Biochemist: The target is a kinesin light chain from sordariomyceta, possibly just one domain of it, and the binder is a 63-residue minibinder.

Target sequence: MKLGADYPSMLISMANLASTYRNQGRWKDAEELEVQVMETSKMKLGVDHPSTLTSMANLALTFSNQGRWKDAEELQVQVMETRKTKLGADHPDTLTSMANLASTYRNQGQCKDAKELQVQVMETSKTERERDVFNAQRARGAPASRGACGVQKTI

Starting binder: MLKEKLKKALRDYKEAKSPAAKKKNLAKAIKYYKEFPDDELIQPFDGDFVKLGDLIDVLEAAQ

This is the structural model for those sequences.
Amino acid sequence: MKLGADYPSMLISMANLASTYRNQGRWKDAEELEVQVMETSKMKLGVDHPSTLTSMANLALTFSNQGRWKDAEELQVQVMETRKTKLGADHPDTLTSMANLASTYRNQGQCKDAKELQVQVMETSKTERERDVFNAQRARGAPASRGACGVQKTI
Amino acid sequence: MLKEKLKKALRDYKEAKSPAAKKKNLAKAIKYYKEFPDDELIQPFDGDFVKLGDLIDVLEAAQ
Repeated sequence: MKLGADYPSMLISMANLASTYRNQGRWKDAEELEVQVMETSKMKLGVDHPSTLTSMANLALTFSNQGRWKDAEELQVQVMETRKTKLGADHPDTLTSMANLASTYRNQGQCKDAKELQVQVMETSKTERERDVFNAQRARGAPASRGACGVQKTI
Repeated sequence: MLKEKLKKALRDYKEAKSPAAKKKNLAKAIKYYKEFPDDELIQPFDGDFVKLGDLIDVLEAAQ
């Protein structure tokens, strides 16, 4: 990879172009740019930096749109776990990571893992104090037919 | 723009300091998101792209 001296400006331009490619459904073109943004961000800012984590999350979403669920999951787990440690489990950025990872699990048919993530969200938040009735209601409902796995086709 | 109103409501949700303010801003975002497909990609907090329906599901679960 050969980049000019203005790496921050180039990374911004590449991320914007990748977003345009995603909006057009051009997943491979978006991926090529997003890999470069991610690798450069890791080198310049470190793997735990918010910008690096965002680049990883966006690349993972591009992998998901290509049906590359395992590649997406790997990045999404890293992002989610790092944000849990740095920001907390209830932080909106952490919740966004959980939403993306749950979607990846559902698309892989891993509905138990997707549901487990949703349960973690509920139990980590105030819901554990004020939502005991809500949890009981969820337990009585058909767990695979409504929430994270409500759209799952049965065999 | 309705998409920008949705993004603003989500940003206000993120920046809200009280549970009541977060709840109010999430309710606003839910109202706006219904005008979009569930698989609409959005950049809600000026960071990650996420499918809108998936984000709303998790944010509701966190209430």

Where does the binder sit?

Structural biologist: On a mostly helical surface, with its third helix along target L95, A99 and V121 and the preceding loop near target N58, T96 and N100. All structures and binding outcomes here are computational estimates, and none has been measured.

Biochemist: The first trial is G47A. What does this binder glycine touch?

Structural biologist: It sits in the loop, grazing target T54 and N58. The edit is predicted to be very harmful, leaving no reliable binding pose. Such faint contacts don't explain that, but the loop may need a backbone shape that glycine adopts most easily.

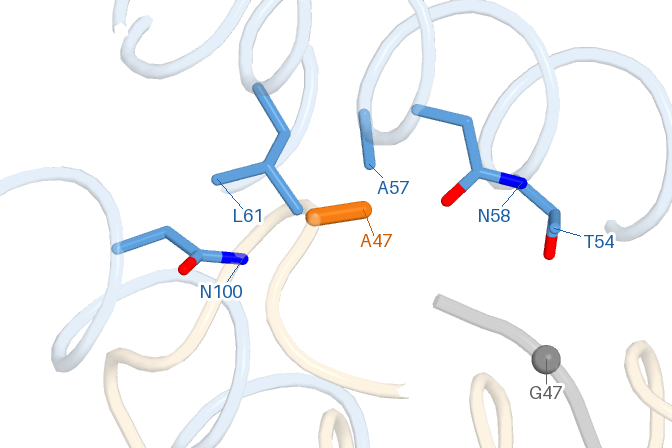
G47A overlaid on the baseline pose near target T54 and N58, with the old side chain gray, the new one orange and target residues blue. Each close-up shows one of several predicted models, with close polar atoms joined by dashes; the description keeps to bonds found in a majority of the models.

Biochemist: What about L55F, in helix 3?

Structural biologist: The leucine rests against target T96. Phenylalanine is predicted to be harmless, with no real gain, so the baseline stays. The ring keeps T96 and adds target A99, suggesting there is spare room but little reward for filling it.

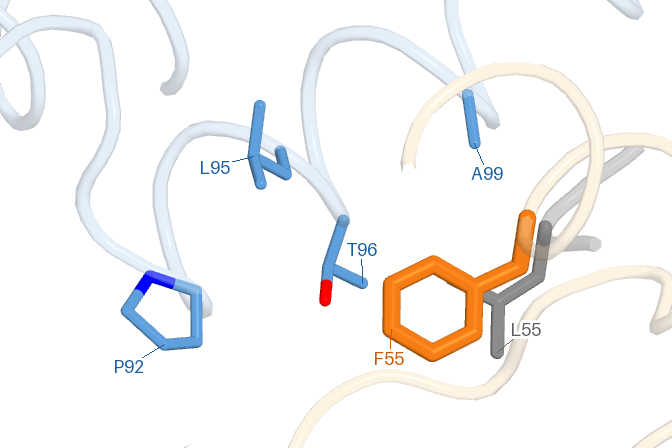
L55F beside target L95, T96 and A99.

Biochemist: And V58I, on the same helix?

Structural biologist: The valine nestles among target L95, A99 and V121. Isoleucine is predicted to be severely harmful, and the complex becomes uncertain. It is just as hydrophobic, so its branched shape may fit badly, though the contacts don't settle this.

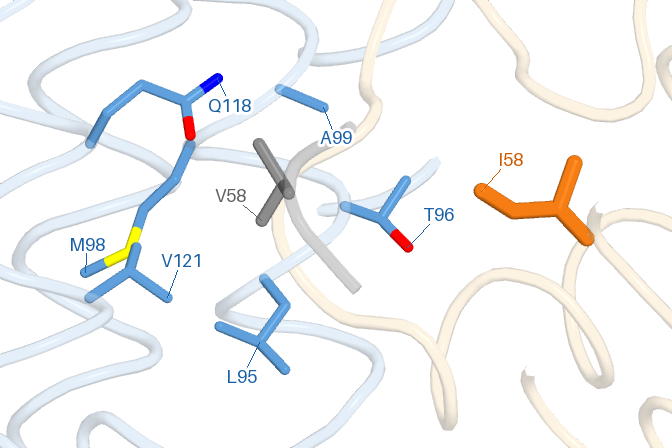
V58I overlaid on the baseline pose near target L95, A99 and V121.

Biochemist: How does D54K fare?

Structural biologist: This helix 3 aspartate touches target A99, hydrogen-bonds to S103 and forms a salt bridge with R106. The swap is predicted to be very harmful, with no dependable placement of the binder. Lysine probably replaces attraction to the target arginine with repulsion.

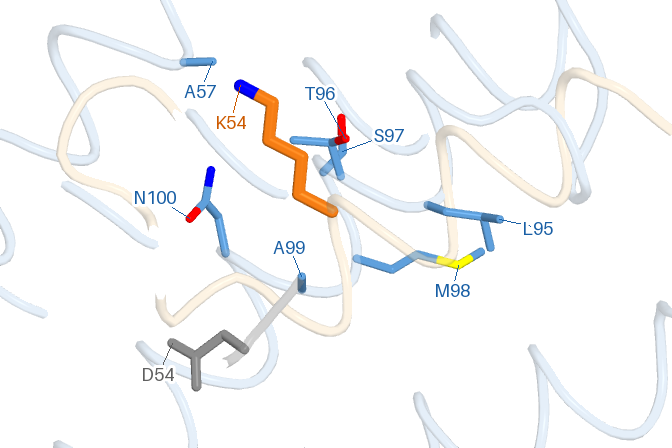
D54K overlaid on the baseline pose near target T96, A99 and N100.

Biochemist: What happens with V58W?

Structural biologist: Again the valine against target L95, A99 and V121 is replaced. Tryptophan is predicted to be strongly harmful, and no convincing complex emerges. Its double ring may be too large for the space.

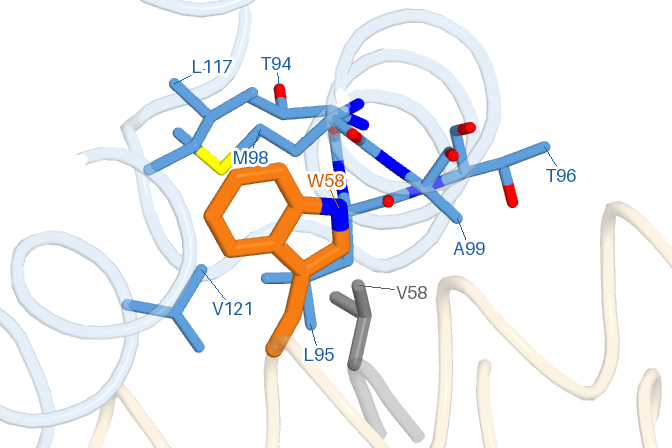
V58W overlaid on the baseline pose near target L95, M98, A99 and V121.

Biochemist: Back in the loop, what does F49S do?

Structural biologist: The phenylalanine lies against target S19, R22 and L61, while its backbone hydrogen-bonds to target N58 and N100. Serine is predicted to be harmless, roughly level with the baseline, and isn't kept. Both backbone bonds survive, serine hydrogen-bonds to R22, and binder Q43 gains a bond to S19. These polar contacts may offset the lost ring, or the backbone may matter most.

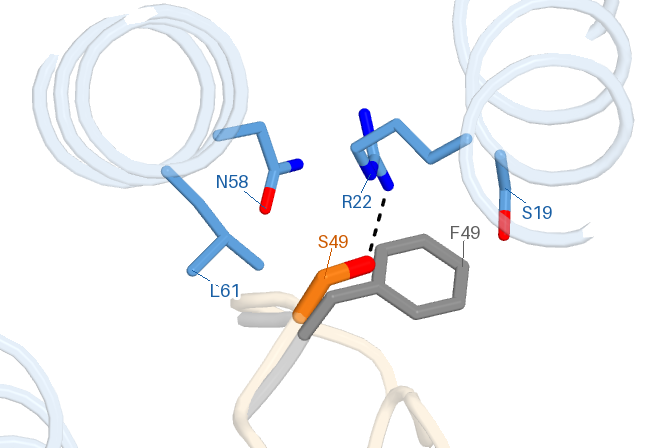
F49S beside target S19, R22, N58 and L61.

Biochemist: And its neighbor, with V50P?

Structural biologist: That loop valine contacts target T96 and N100. Proline is predicted to be highly harmful, giving no trustworthy pose. It restricts the backbone and lacks an amide hydrogen, which could disturb the adjacent bonds made by binder F49.

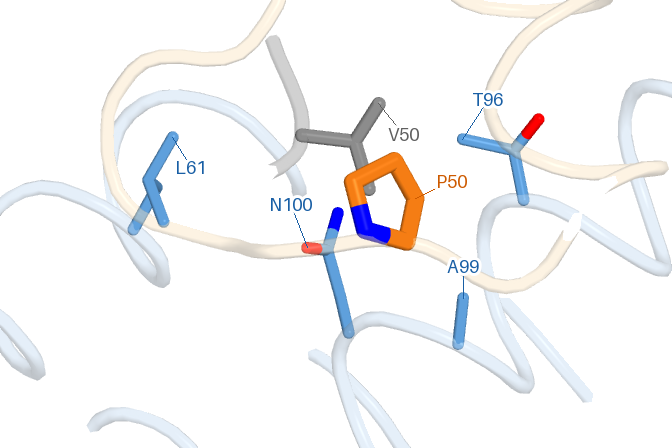
V50P overlaid on the baseline pose near target T96 and N100.

Biochemist: What about A61L, near the end of helix 3?

Structural biologist: The alanine touches only target V121. Leucine is predicted to be helpful, and this design becomes the baseline. Binder L61 now reaches target Q118 and M122 as well as V121, probably burying nonpolar surface that alanine is too short to cover.

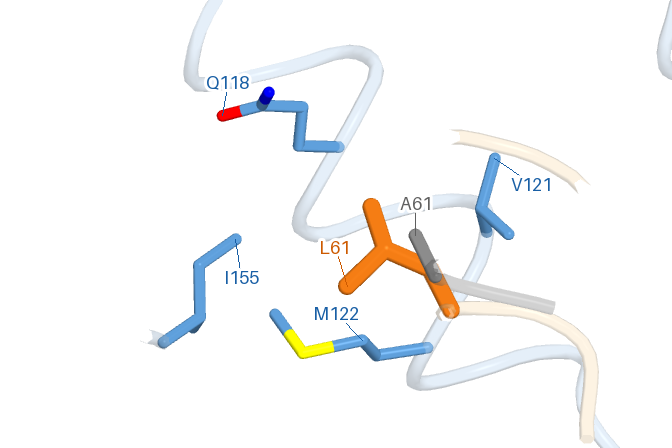
A61L beside target Q118, V121 and M122.

Biochemist: On that baseline, how does D54R do?

Structural biologist: The aspartate still bonds to target S103 and pairs with R106. Arginine is predicted to be very harmful, leaving the binder without a credible position. As with lysine, a positive charge facing target R106 is the likely cause.

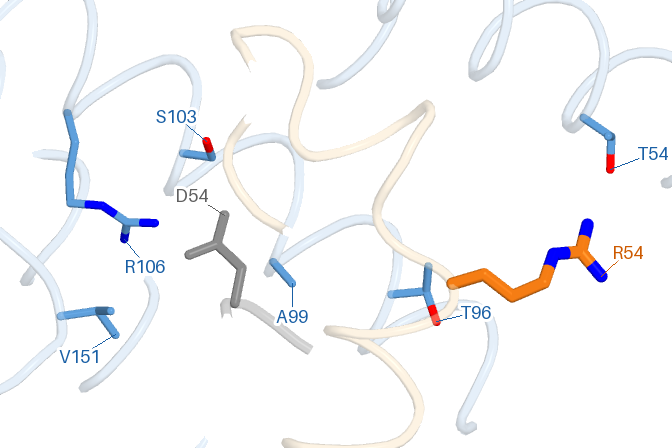
D54R overlaid on the baseline pose near target S103 and R106.

Biochemist: And D48E?

Structural biologist: This loop aspartate sits against target A57 and T96 and forms a salt bridge with R83. The edit is predicted to be harmless but no improvement, so aspartate stays. Glutamate makes the same contacts, suggesting the site can absorb an extra carbon with the charge preserved.

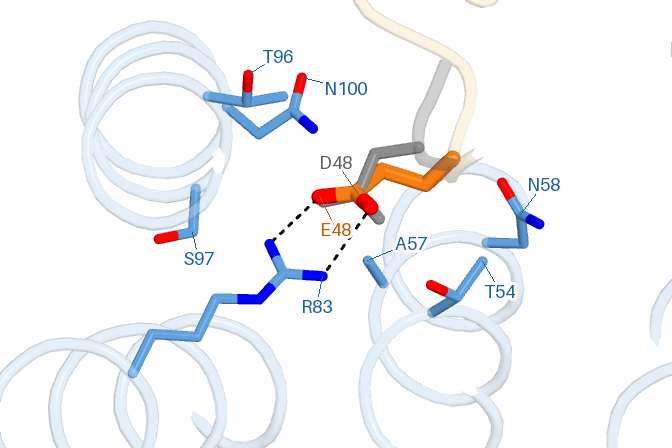
D48E beside target A57, R83 and T96.

Biochemist: What comes of G47Y?

Structural biologist: The glycine only brushes target T54 and N58. Tyrosine is predicted to be severely harmful, and the binding mode is unresolved. With both a small and a large replacement faring badly, the loop seems to depend on glycine's backbone freedom or its lack of bulk.

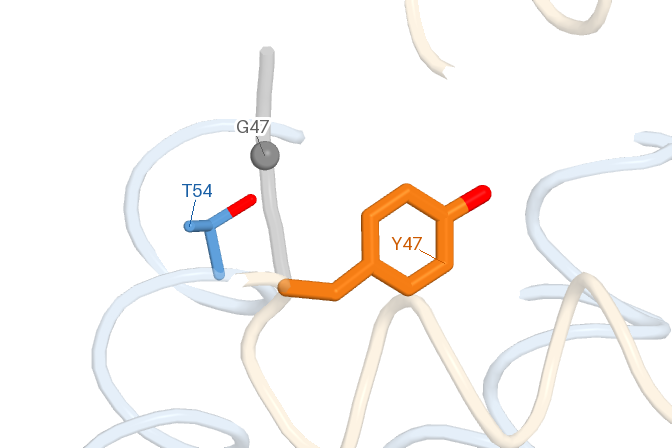
G47Y overlaid on the baseline pose near target T54.

Biochemist: How about L59K, in helix 3?

Structural biologist: The leucine leans on target L95. Lysine is predicted to be strongly harmful, with no reliable complex. A charged group is presumably a poor partner for that hydrophobic side chain, and it might also upset the binder's own packing.

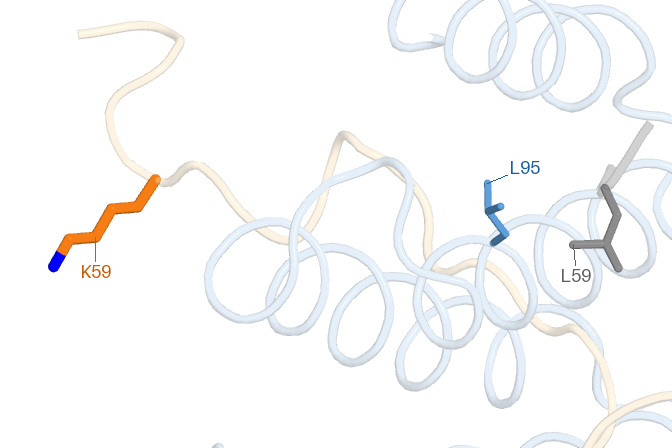
L59K overlaid on the baseline pose near target L95.

Biochemist: And V58F?

Structural biologist: The valine still touches target L95, A99 and V121. Phenylalanine is predicted to be helpful and joins A61L in the baseline. The ring gives up L95 but contacts target M98, A99, A102, L117, Q118 and V121. Binder L61 gains a backbone hydrogen bond to target S125, while binder D54 loses its bond to target S103.

A single flat ring may slip between the target helices where isoleucine's branch and tryptophan's bulk cannot. Those two were tried before A61L, however, so the comparison is imperfect.

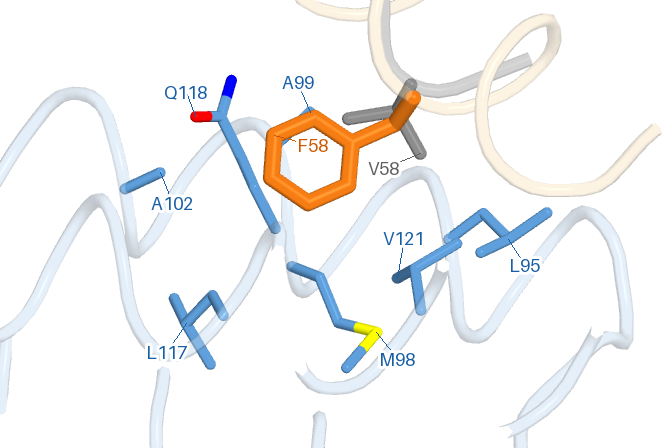
V58F among target M98, A99, A102, L117, Q118 and V121.

Biochemist: What does F58A do from there?

Structural biologist: It replaces the ring sitting in that largely nonpolar pocket, from target M98 to V121. Alanine is predicted to be very harmful, and the pose is no longer dependable. A lone methyl group probably leaves the pocket empty.

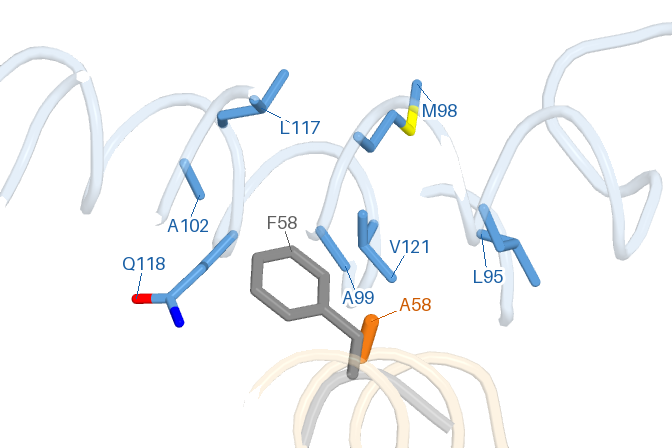
F58A among target M98, A99, A102, L117 and V121.

Biochemist: And F49W?

Structural biologist: The loop phenylalanine touches target S19, R22 and L61, with backbone bonds to N58 and N100. Tryptophan is predicted to be harmless, about even with the baseline, which stands. It keeps target L61 and both bonds but loses S19 and R22. Since serine is also tolerated, the backbone appears to count for more than the side chain.

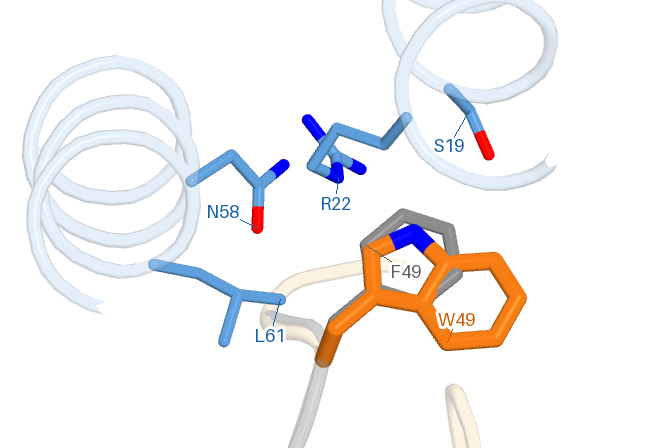
F49W beside target S19, R22, N58 and L61.

Biochemist: What about F45Y?

Structural biologist: This loop phenylalanine lies against target P92. Tyrosine is predicted to be helpful and enters the baseline. It touches the same proline, and no new hydrogen bond appears, so the contacts don't explain the gain.

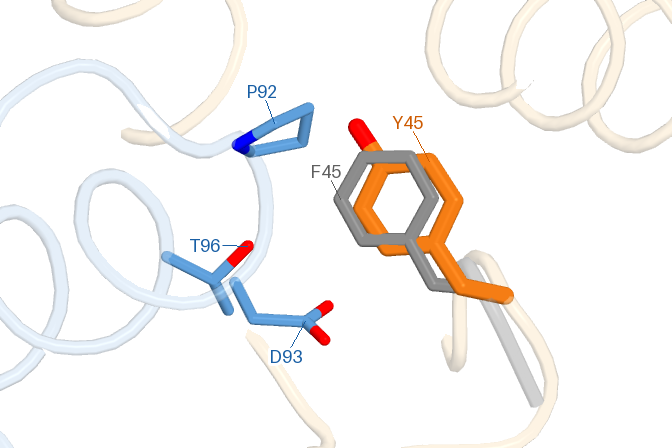
F45Y beside target P92, D93 and T96.

Biochemist: Which design is best overall?

Structural biologist: The one carrying F45Y+V58F+A61L. It is predicted to bind far better than the start, with a confidently modelled interface.

Final binder: MLKEKLKKALRDYKEAKSPAAKKKNLAKAIKYYKEFPDDELIQPYDGDFVKLGDLIDFLELAQ

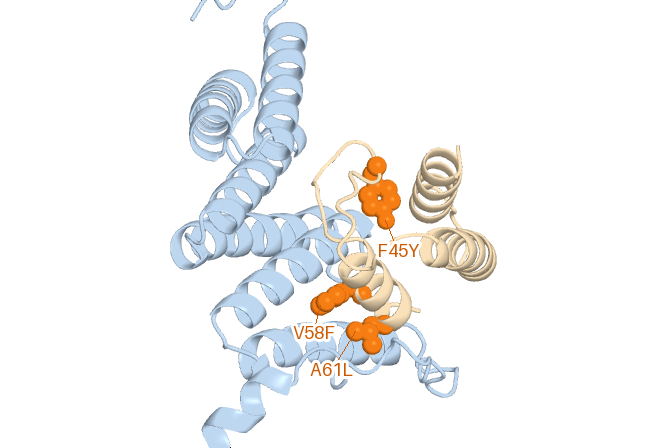
The final complex, with the target pale blue, the binder pale orange and the side chains changed from the start as orange spheres.

Biochemist: So what does this target want from a binder?

Structural biologist: The predictions favor a hydrophobic face on binder helix 3: phenylalanine at 58 in the pocket around target M98, A102 and L117, leucine at 61 against target V121 and M122, and leucine at 59 on target L95. They also favor aspartate at binder 54, opposite target R106.

In the binder loop, they favor tyrosine at 45 on target P92, glycine at 47, and valine at 50 against target T96 and N100. Either acid serves at 48, facing target R83, although no uncharged residue is tested there. Binder 49 accepts quite different side chains while its backbone bonds to target N58 and N100, and 55 takes leucine or phenylalanine.

They argue against replacing binder G47, and against proline at 50, positive charge at 54 or 59, and alanine, isoleucine or tryptophan at 58, where shape seems to matter as much as hydrophobicity.